Scientist: The target is antibiotic biosynthesis monooxygenase from Propionibacteriaceae, or possibly one domain of it: MYFIVVKFQTKPEWTDRWLGLVDDFTRATRAEPGNLWFEWSRSVENPHEFVLVEAFTDDGAAPHVQSEHFQKAMKDLPQALASTPKIVSRQVEGEGWGEMGEMQVEPTPGG

The starting nanobody, numbered sequentially along its chain: EVQLVESGGGLVQAGGSLRLSCVASGITGPLVDNAWYRQPPGNERDWVATIAGGLTKYADSVKGRFTVSRDNAKNTLYLQMNSLEPEDTATYYCWDVFLQIWGQGTLVTVSS

A model of the two together, with the target as the first chain:
């Protein structure tokens, strides 16, 4: 799989609107057969930073980049950004998350 | 071993043209999201052009003069450089976004 992390620096006036701006892009990407996950987090350390953790099957990267929703995002998202996003991407074996056994936690009953 | 190897650099007079090539080897599948960067002597590496799917983008300093393209049958990225200026003198590098690898670079020198 391709395992990818992207950091986005939003303009201050766009920070609270960012998730609305990316909602269509997010939903369309998650609908791709080759998308394994596509998950947004807001940074605790940097108030105008969003972190995207995503993964694609080995044959899923090309359809993603060729999609209309990707092309539209490349056109629409820069207006909200303070700088070019930073990315780390690696092709790795496997397609899933493992448990961190060093920090094993018993499930909480009933939540 | 996955590698990107640039070629086609050299000495050219201002107003001239060069075509750079970047050949990918050891990859499993097509080139998907690629870019050209350049490093002028004594300076940082600057973005030049990107090709991603059908999308192409260019730095303002090269728009209308440079064209990025890709031949996936040959796993080769191209940069056609026209109307070259002395400011285009740099080592040119190709970059693969998904593999996060650089080529070794090819030197372009534009004389006035």
């Amino acid at each position: 799989m391709y395992f990818i992390v992207v950091k986005f620096q939003t303009k201050p006036e766009w920070t609270d609107r960012w998730l609305g701006l990316v909602d269509d892009f997010t939903r369309a990407t998650r609908a791709e057969p080759g998308n394994l996950w596509f998950e947004w987090s807001r940074s605790v350390e940097n108030p105008h930073e969003f972190v995207l953790v995503e993964a694609f099957t080995d044959d899923g990267a090309a359809p993603h980049v060729q999609s209309e929703h990707f092309q539209k995002a490349m056109k629409d998202l820069p207006q909200a950004l303070a700088s070019t996003p930073k990315i780390v991407s690696r092709q790795v074996e496997g397609e899933g998350w493992g448990e961190m056994g060093e920090m094993q936690v018993e499930p909480t009953p009933g939540g | 071993e996955v590698q990107l190897v640039e070629s086609g650099g050299g000495l050219v007079q201002a107003g001239g043209s060069l075509r750079l090539s970047c050949v990918a080897s050891g990859i499993t599948g097509p080139l998907v999201d690629n870019a050209w960067y350049r490093q002028p002597p004594g300076n940082e590496r600057d973005w030049v052009a990107t090709i991603a799917g059908g999308l192409t983008k260019y730095a303002d300093s090269v728009k209308g003069r440079f064209t990025v393209s890709r031949d996936n049958a040959k796993n080769t990225l191209y940069l056609q450089m026209n109307s070259l200026e002395p400011e285009d003198t740099a080592t040119y590098y190709c970059w693969d976004v998904f593999l996060q690898i650089w080529g070794q670079g090819t030197l372009v020198t534009v004389s006035s």

Colleague: Every structure and binding effect we discuss is predicted by computation, not measured.

Scientist: Is the nanobody with Gly29→His in CDR1 and Gly54→Asp in CDR2 an improvement on the start?

Colleague: Yes, a predicted improvement, so it becomes the parent sequence. Gly29 has no steady contact, whereas His29 packs against and hydrogen-bonds to the target's strand residue Tyr2. Asp54, like the glycine, only grazes target Gln71. Binder Asp33 gains packing on target Val65, while binder Val97 loses it on target Ile87. The histidine looks the likelier contributor, but the swaps come together.

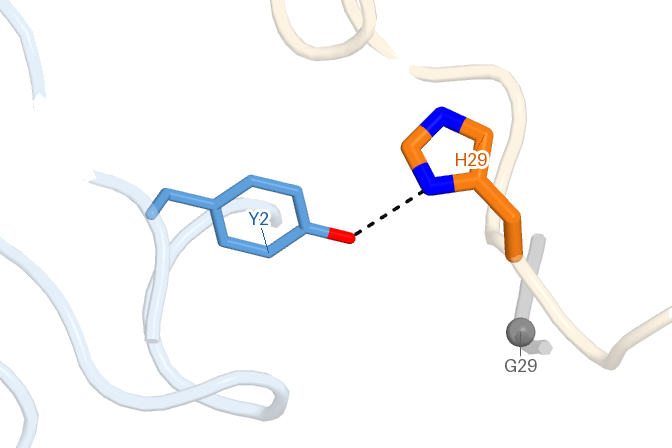
Gly29→His beside target Tyr2, with old side chains gray, new ones orange and target residues blue. Throughout, dashed lines are the polar contacts of just the one model drawn; some don't hold up in repeat predictions, and the text doesn't count them.

Scientist: Do Val32→Arg and Asp33→Asn, both in CDR1, strengthen or weaken the complex?

Colleague: They weaken it greatly in the prediction, leaving no reliable pose. Val32 rests on the target's helical Ala62 and Val65, and Asp33 also meets Val65. A long, charged arginine probably suits that small nonpolar patch poorly.

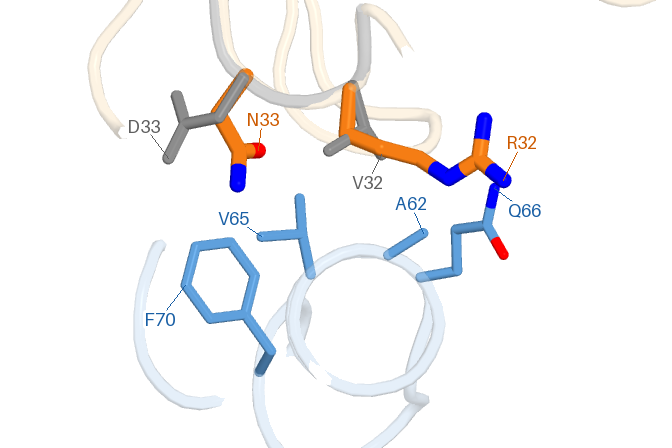
Val32→Arg and Asp33→Asn overlaid on the parent pose, near target Ala62 and Val65.

Scientist: I'm tempted to skip Phe98→Arg with Leu99→Ser, in CDR3. Would I miss a better binder?

Colleague: No, predicted binding falls steeply, and the binder cannot be placed with confidence. Phe98 packs against target Tyr2, Ile4, Ala61 and Val65, bridging strand and helix, while its backbone hydrogen-bonds to target Ser89. Leu99 leans on target Gln91. Two polar replacements likely sacrifice much of that packing.

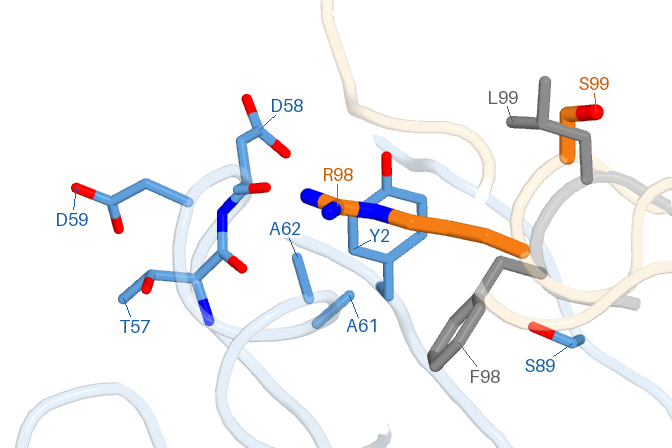
Phe98→Arg and Leu99→Ser overlaid on the parent pose, near target Tyr2, Ala61 and Ser89.

Scientist: Would Phe98→Asn with Gln100→Ala, also in CDR3, bind any differently from the parent sequence?

Colleague: Yes, far more weakly by prediction, with no dependable pose. Asparagine is small and polar for the hydrophobic spot Phe98 fills, and alanine removes most of the side chain that lies against target Ser89. Either could be responsible.

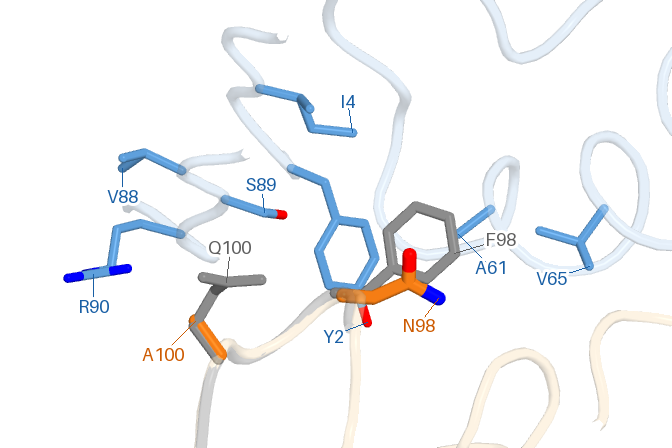
Phe98→Asn and Gln100→Ala overlaid on the parent pose, near target Tyr2, Ile4 and Ser89.

Scientist: Is His29→Tyr with Leu55→Met, in CDR2, an improvement?

Colleague: No, it's a large predicted step backward, and the pose becomes uncertain. His29 bonds to target Tyr2, while Leu55 packs on the target's helical Met74 and makes a backbone hydrogen bond to its Gln71. Both swaps keep similar chemistry, so these contacts don't readily explain the drop.

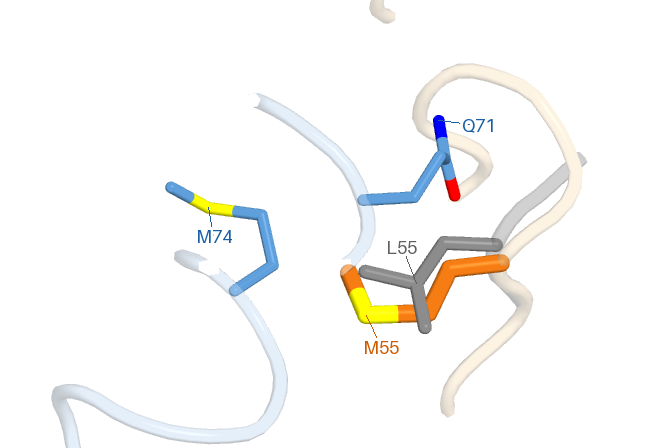
Leu55→Met overlaid on the parent pose, near target Gln71 and Met74.

Scientist: Does Asp54→Gln with Leu55→Asn strengthen or weaken the complex?

Colleague: It's predicted to weaken it sharply, with no convincing pose. Asp54 only brushes target Gln71, so I suspect position 55 more: asparagine is a poor substitute for leucine against the target's nonpolar Met74.

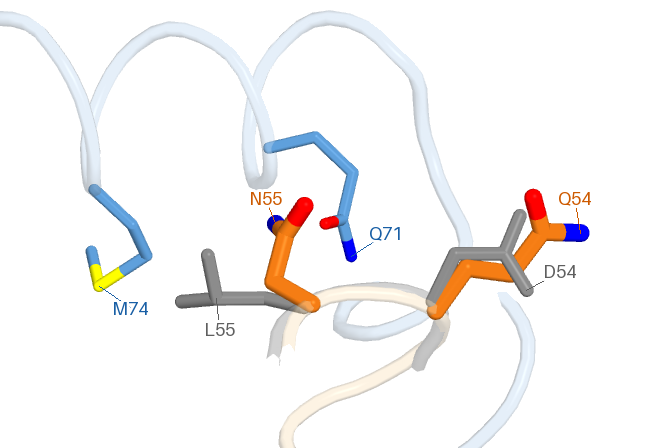
Asp54→Gln and Leu55→Asn overlaid on the parent pose, near target Gln71 and Met74.

Scientist: Would passing over Leu55→Ile with Leu99→Phe cost us a better binder?

Colleague: No, computed binding is much worse, and no trustworthy pose emerges. The leucines meet target Met74 and Gln91, respectively. Both replacements are hydrophobic, so shape may matter: isoleucine branches nearer the backbone, and phenylalanine is bulkier.

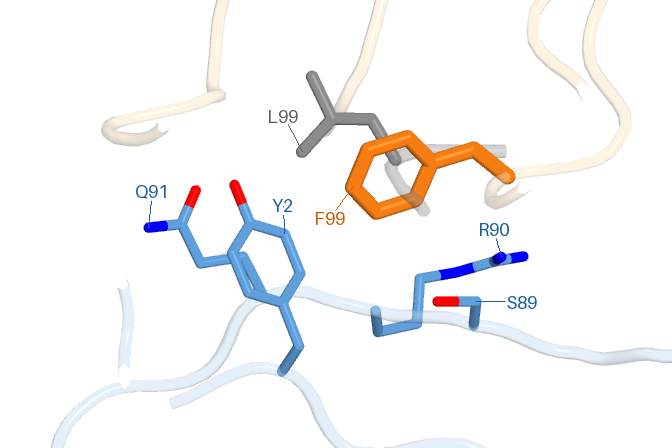
Leu99→Phe near target Tyr2, Ser89 and Gln91.

Scientist: Would His29→Tyr with Gln100→Asn change binding?

Colleague: Yes, it's predicted to be weaker. Tyr29 gives up histidine's hold on target Tyr2 and packs on the target's loop residues Asp58 and Asp59. The shorter Asn100 meets target Arg90 instead of Ser89. Binder Lys57 gains a hydrogen bond to the backbone of target Met74, but that doesn't compensate. Since Tyr29 permits a pose here, Leu55→Met may have contributed to the earlier collapse.

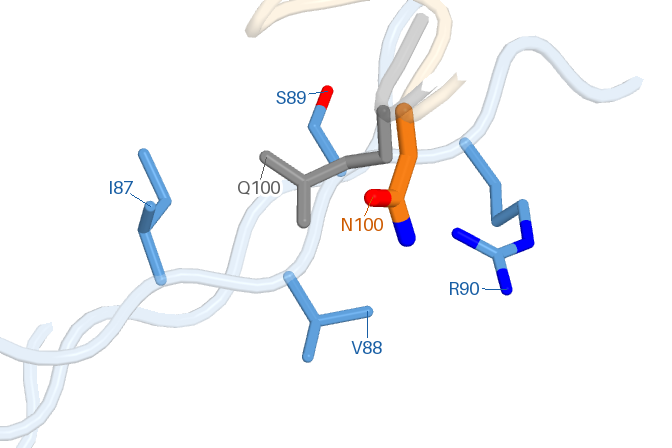
Gln100→Asn near target Val88, Ser89 and Arg90.

Scientist: Is Asp33→Ala with Phe98→Leu an improvement?

Colleague: Yes, the prediction improves, and this becomes the parent sequence. Ala33 only skims target Val65, where aspartate packed. Leu98 keeps target Tyr2, Ala61 and the Ser89 backbone bond, but lets go of Ile4 and Val65. Binder Leu99 now reaches target Tyr2, and Lys57 bonds to the target's Met74 backbone. Removing a charge beside nonpolar Val65 may help, while leucine keeps position 98 hydrophobic, but neither swap is isolated.

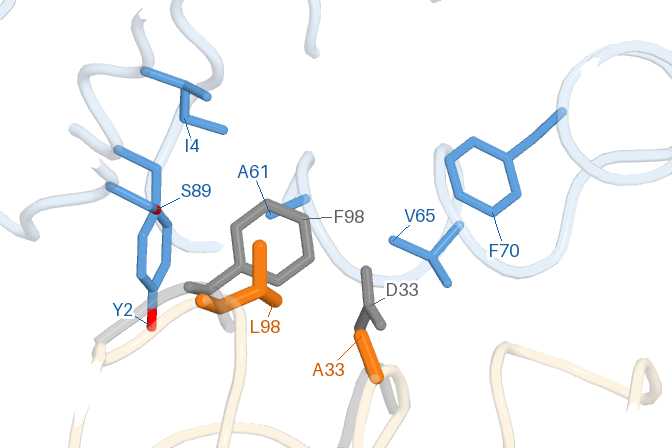
Asp33→Ala and Phe98→Leu near target Tyr2, Ala61, Val65 and Ser89.

Scientist: Does Val32→Phe with Gly53→Glu, in CDR2, strengthen or weaken the complex?

Colleague: It weakens the modelled complex severely, and the placement is unreliable. Val32 now nestles against target Ala62, Val65 and Gln66, and Gly53 lightly touches the last two. Enlarging both may crowd that helix.

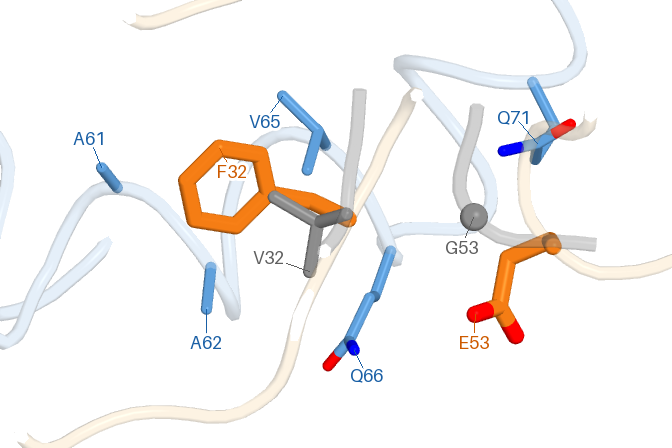
Val32→Phe and Gly53→Glu near target Ala62, Val65 and Gln66.

Scientist: If I set aside Gly53→Leu with Leu98→Ser, do I miss a better binder?

Colleague: No, expected binding drops heavily, without a credible pose. Serine cannot supply leucine's nonpolar surface against target Tyr2 and Ala61, and leucine at 53 may need room that glycine doesn't.

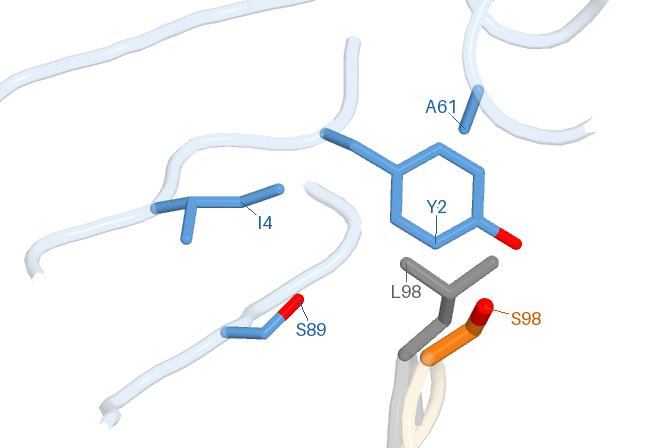
Leu98→Ser overlaid on the parent pose, near target Tyr2, Ala61 and Ser89.

Scientist: Would Val32→Gln with Val97→Ile, in CDR3, bind any differently?

Colleague: Yes, much more weakly in the prediction, and the pose shifts. Gln32 keeps target Ala62 but trades Val65 and Gln66 for hydrogen bonds to Tyr2 and the Asp58 backbone. Val97 packs on target Ile87 in this parent, whereas Ile97 just grazes Val65. Binder His29 bonds to target Gln91, and the binder's Ala52 backbone to target Gln66, but Leu55 loses its packing and Lys57 its bond at target Met74. New hydrogen bonds apparently cannot replace the old fit along the helices.

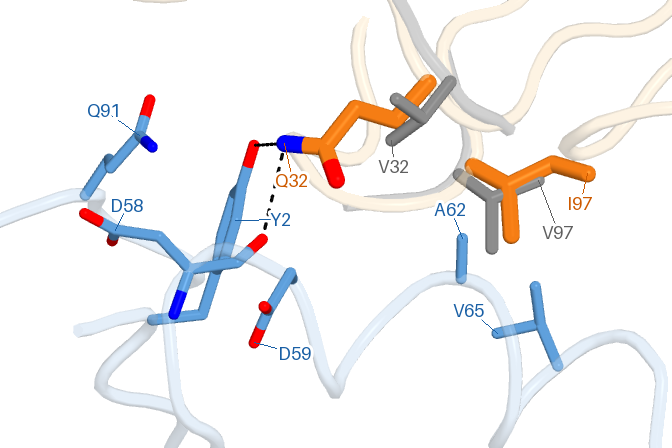
Val32→Gln and Val97→Ile near target Tyr2, Asp58 and Val65, with the old binder overlaid on the new pose.

Scientist: Is Val97→Thr with Gln100→Arg an improvement?

Colleague: No, it's predicted to be far worse, with no settled pose. Threonine adds a hydroxyl where valine meets the target's nonpolar Ile87. Arginine brings length and positive charge to the contact with target Ser89, next to Arg90. Either might disturb packing along that strand.

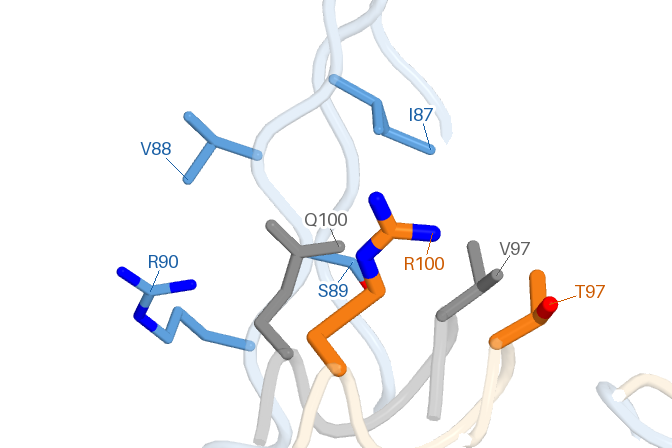
Val97→Thr and Gln100→Arg near target Ile87, Ser89 and Arg90.

Scientist: Do His29→Asn and Pro30→Gly, in CDR1, strengthen or weaken the complex?

Colleague: They strengthen it in the prediction, and both carry forward into the parent sequence. Asn29 packs on target Asp58 instead of bonding to Tyr2. Pro30 brushes target Ala62, while Gly30 has no steady contact. Binder Val32, Leu98 and Leu99 also lose packing on target Gln66, Ala61 and Tyr2, respectively. The contacts don't explain the gain, though glycine might let the loop settle more comfortably.

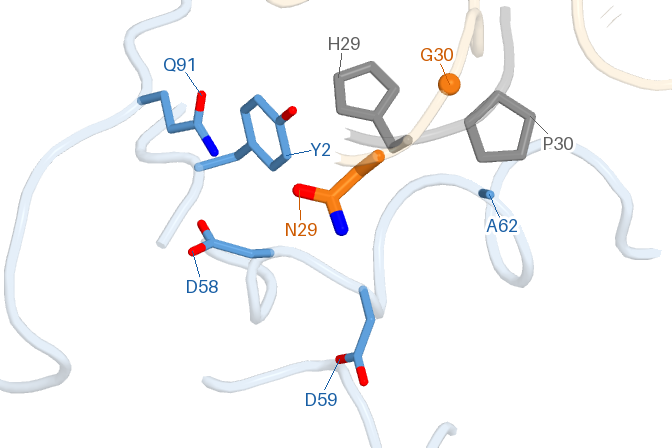
His29→Asn and Pro30→Gly near target Tyr2, Asp58 and Ala62.

Scientist: I'm tempted to drop Val97→Ser with Leu98→Trp. Would I miss a better binder?

Colleague: No, predicted binding declines. Ser97, like valine in this parent, only skims target Ile87 and Ser89. Trp98 keeps target Tyr2 and the Ser89 backbone bond, and adds Ile4, Phe56, Ala61, His64 and Val65. Binder Leu99 regains target Tyr2, but Val32 loses target Ala62. The large ring may nudge CDR1 aside, or serine may be the cost; broader contact doesn't guarantee a better design.

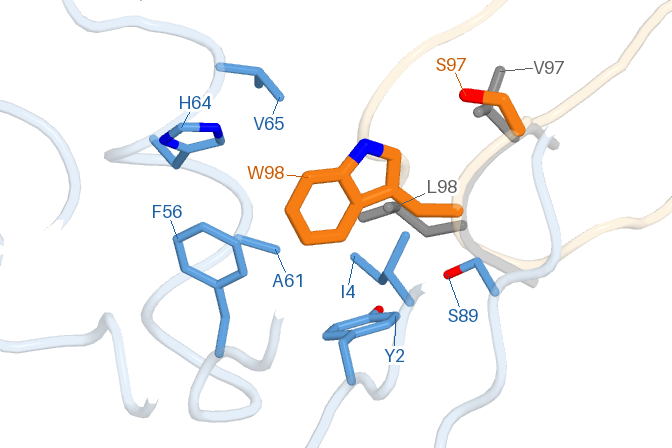
Val97→Ser and Leu98→Trp near target Tyr2, Ile4, Phe56, His64 and Val65.

Scientist: Would Lys57→Glu, in CDR2, with Leu99→Trp change binding?

Colleague: Yes, it's computed to be far weaker, and the pose is doubtful. Lys57 packs on target Met74 and hydrogen-bonds to its backbone, a bond that a charged glutamate side chain cannot donate. Leu99 only grazes target Tyr2, Ser89 and Gln91, but tryptophan could crowd them.

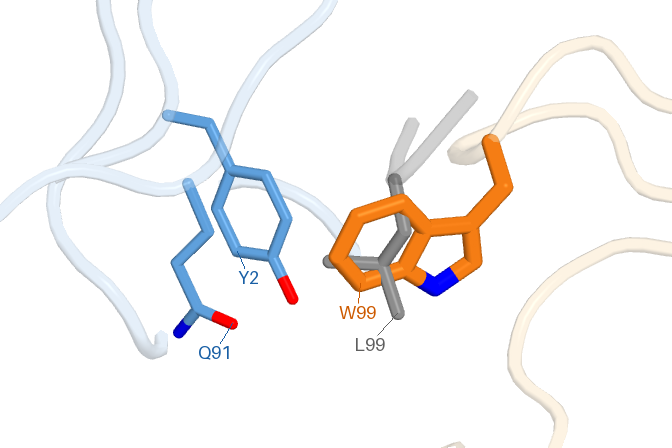
Leu99→Trp near target Tyr2 and Gln91.

Scientist: Is Leu98→Asn with Leu99→Val an improvement?

Colleague: No, it's a big predicted setback, with no reliable placement. Leu99 contributes little direct contact, while Leu98 packs on target Tyr2. Every polar replacement at 98 so far has accompanied a lost pose, which suggests it needs a hydrophobic side chain.

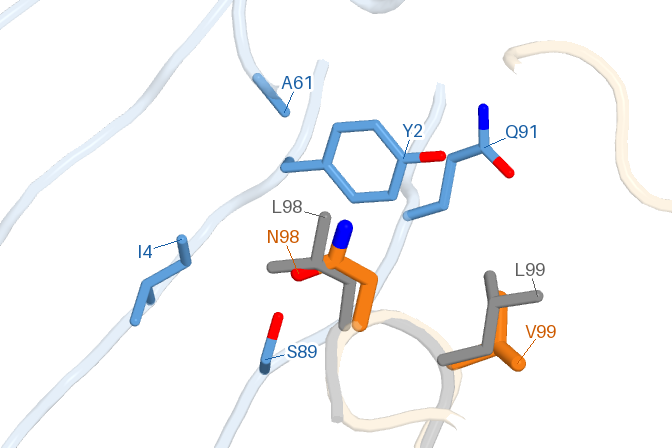
Leu98→Asn and Leu99→Val overlaid on the parent pose, near target Tyr2 and Ser89.

Scientist: Does Lys57→Phe with Leu99→Ser strengthen or weaken the complex?

Colleague: It weakens it substantially in the prediction, leaving the pose unresolved. Phenylalanine might pack on target Met74, but its ring cannot make lysine's hydrogen bond. Leu99 changes in both Lys57 variants, though, and could matter for CDR3's shape despite its light contacts.

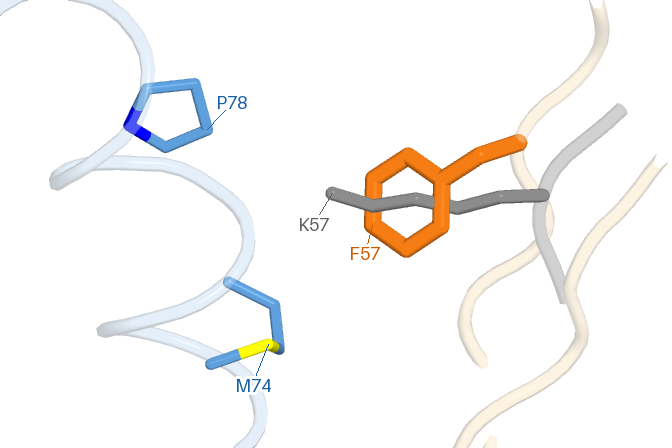
Lys57→Phe near target Met74 and Pro78.

Scientist: Would leaving out Asn29→Ser with Val32→Gln mean missing a better binder?

Colleague: No, predicted binding is far poorer, with no dependable pose. Serine shortens the side chain resting on target Asp58, and glutamine puts a longer, polar group where valine fits target Ala61, Ala62 and Val65. Gln32 also featured in the earlier shifted pose, making it my main suspect.

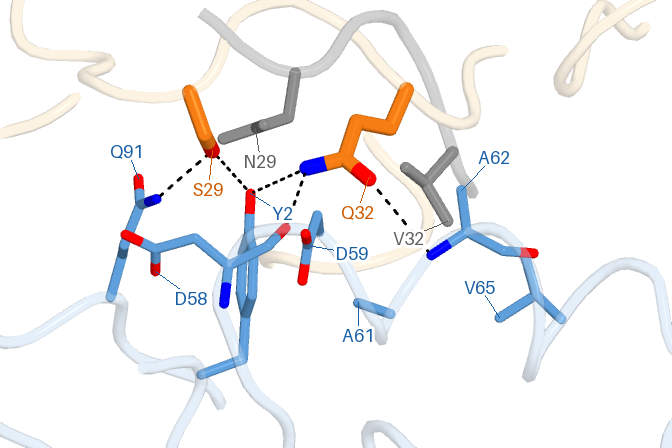
Asn29→Ser and Val32→Gln near target Asp58, Ala61, Ala62 and Val65.

Scientist: Which design comes out best overall?

Colleague: The one carrying Gly29→Asn, Pro30→Gly, Asp33→Ala, Gly54→Asp and Phe98→Leu. It's predicted to bind far better than the start, with a confidently modelled interface: EVQLVESGGGLVQAGGSLRLSCVASGITNGLVANAWYRQPPGNERDWVATIAGDLTKYADSVKGRFTVSRDNAKNTLYLQMNSLEPEDTATYYCWDVLLQIWGQGTLVTVSS

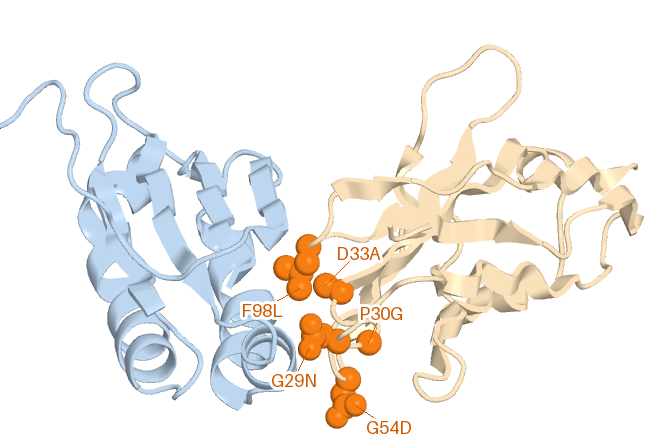
The final complex, with the target pale blue, the binder pale orange and side chains that differ from the start as orange spheres.

Scientist: So what does this target want from a binder?

Colleague: The predictions favor modest hydrophobic side chains at the main contacts: Val32 against the target's helical Ala61, Ala62 and Val65, Leu55 against its Met74, and Leu98 against its Tyr2, with a backbone bond to its Ser89. Around these, they favor Lys57 packing on and bonding to target Met74, Gln100 along target Ser89, and Asn29 against target Asp58. Small residues at binder positions 30, 33 and 53 fit the pattern, as does keeping Val97 and Leu99.

Every round pairs its swaps, so individual preferences remain inferences. Still, the predictions argue against polar or charged residues at 98, larger ones at 32 or 53, replacing Leu55 or Lys57, and adding bulk merely to touch more of the target.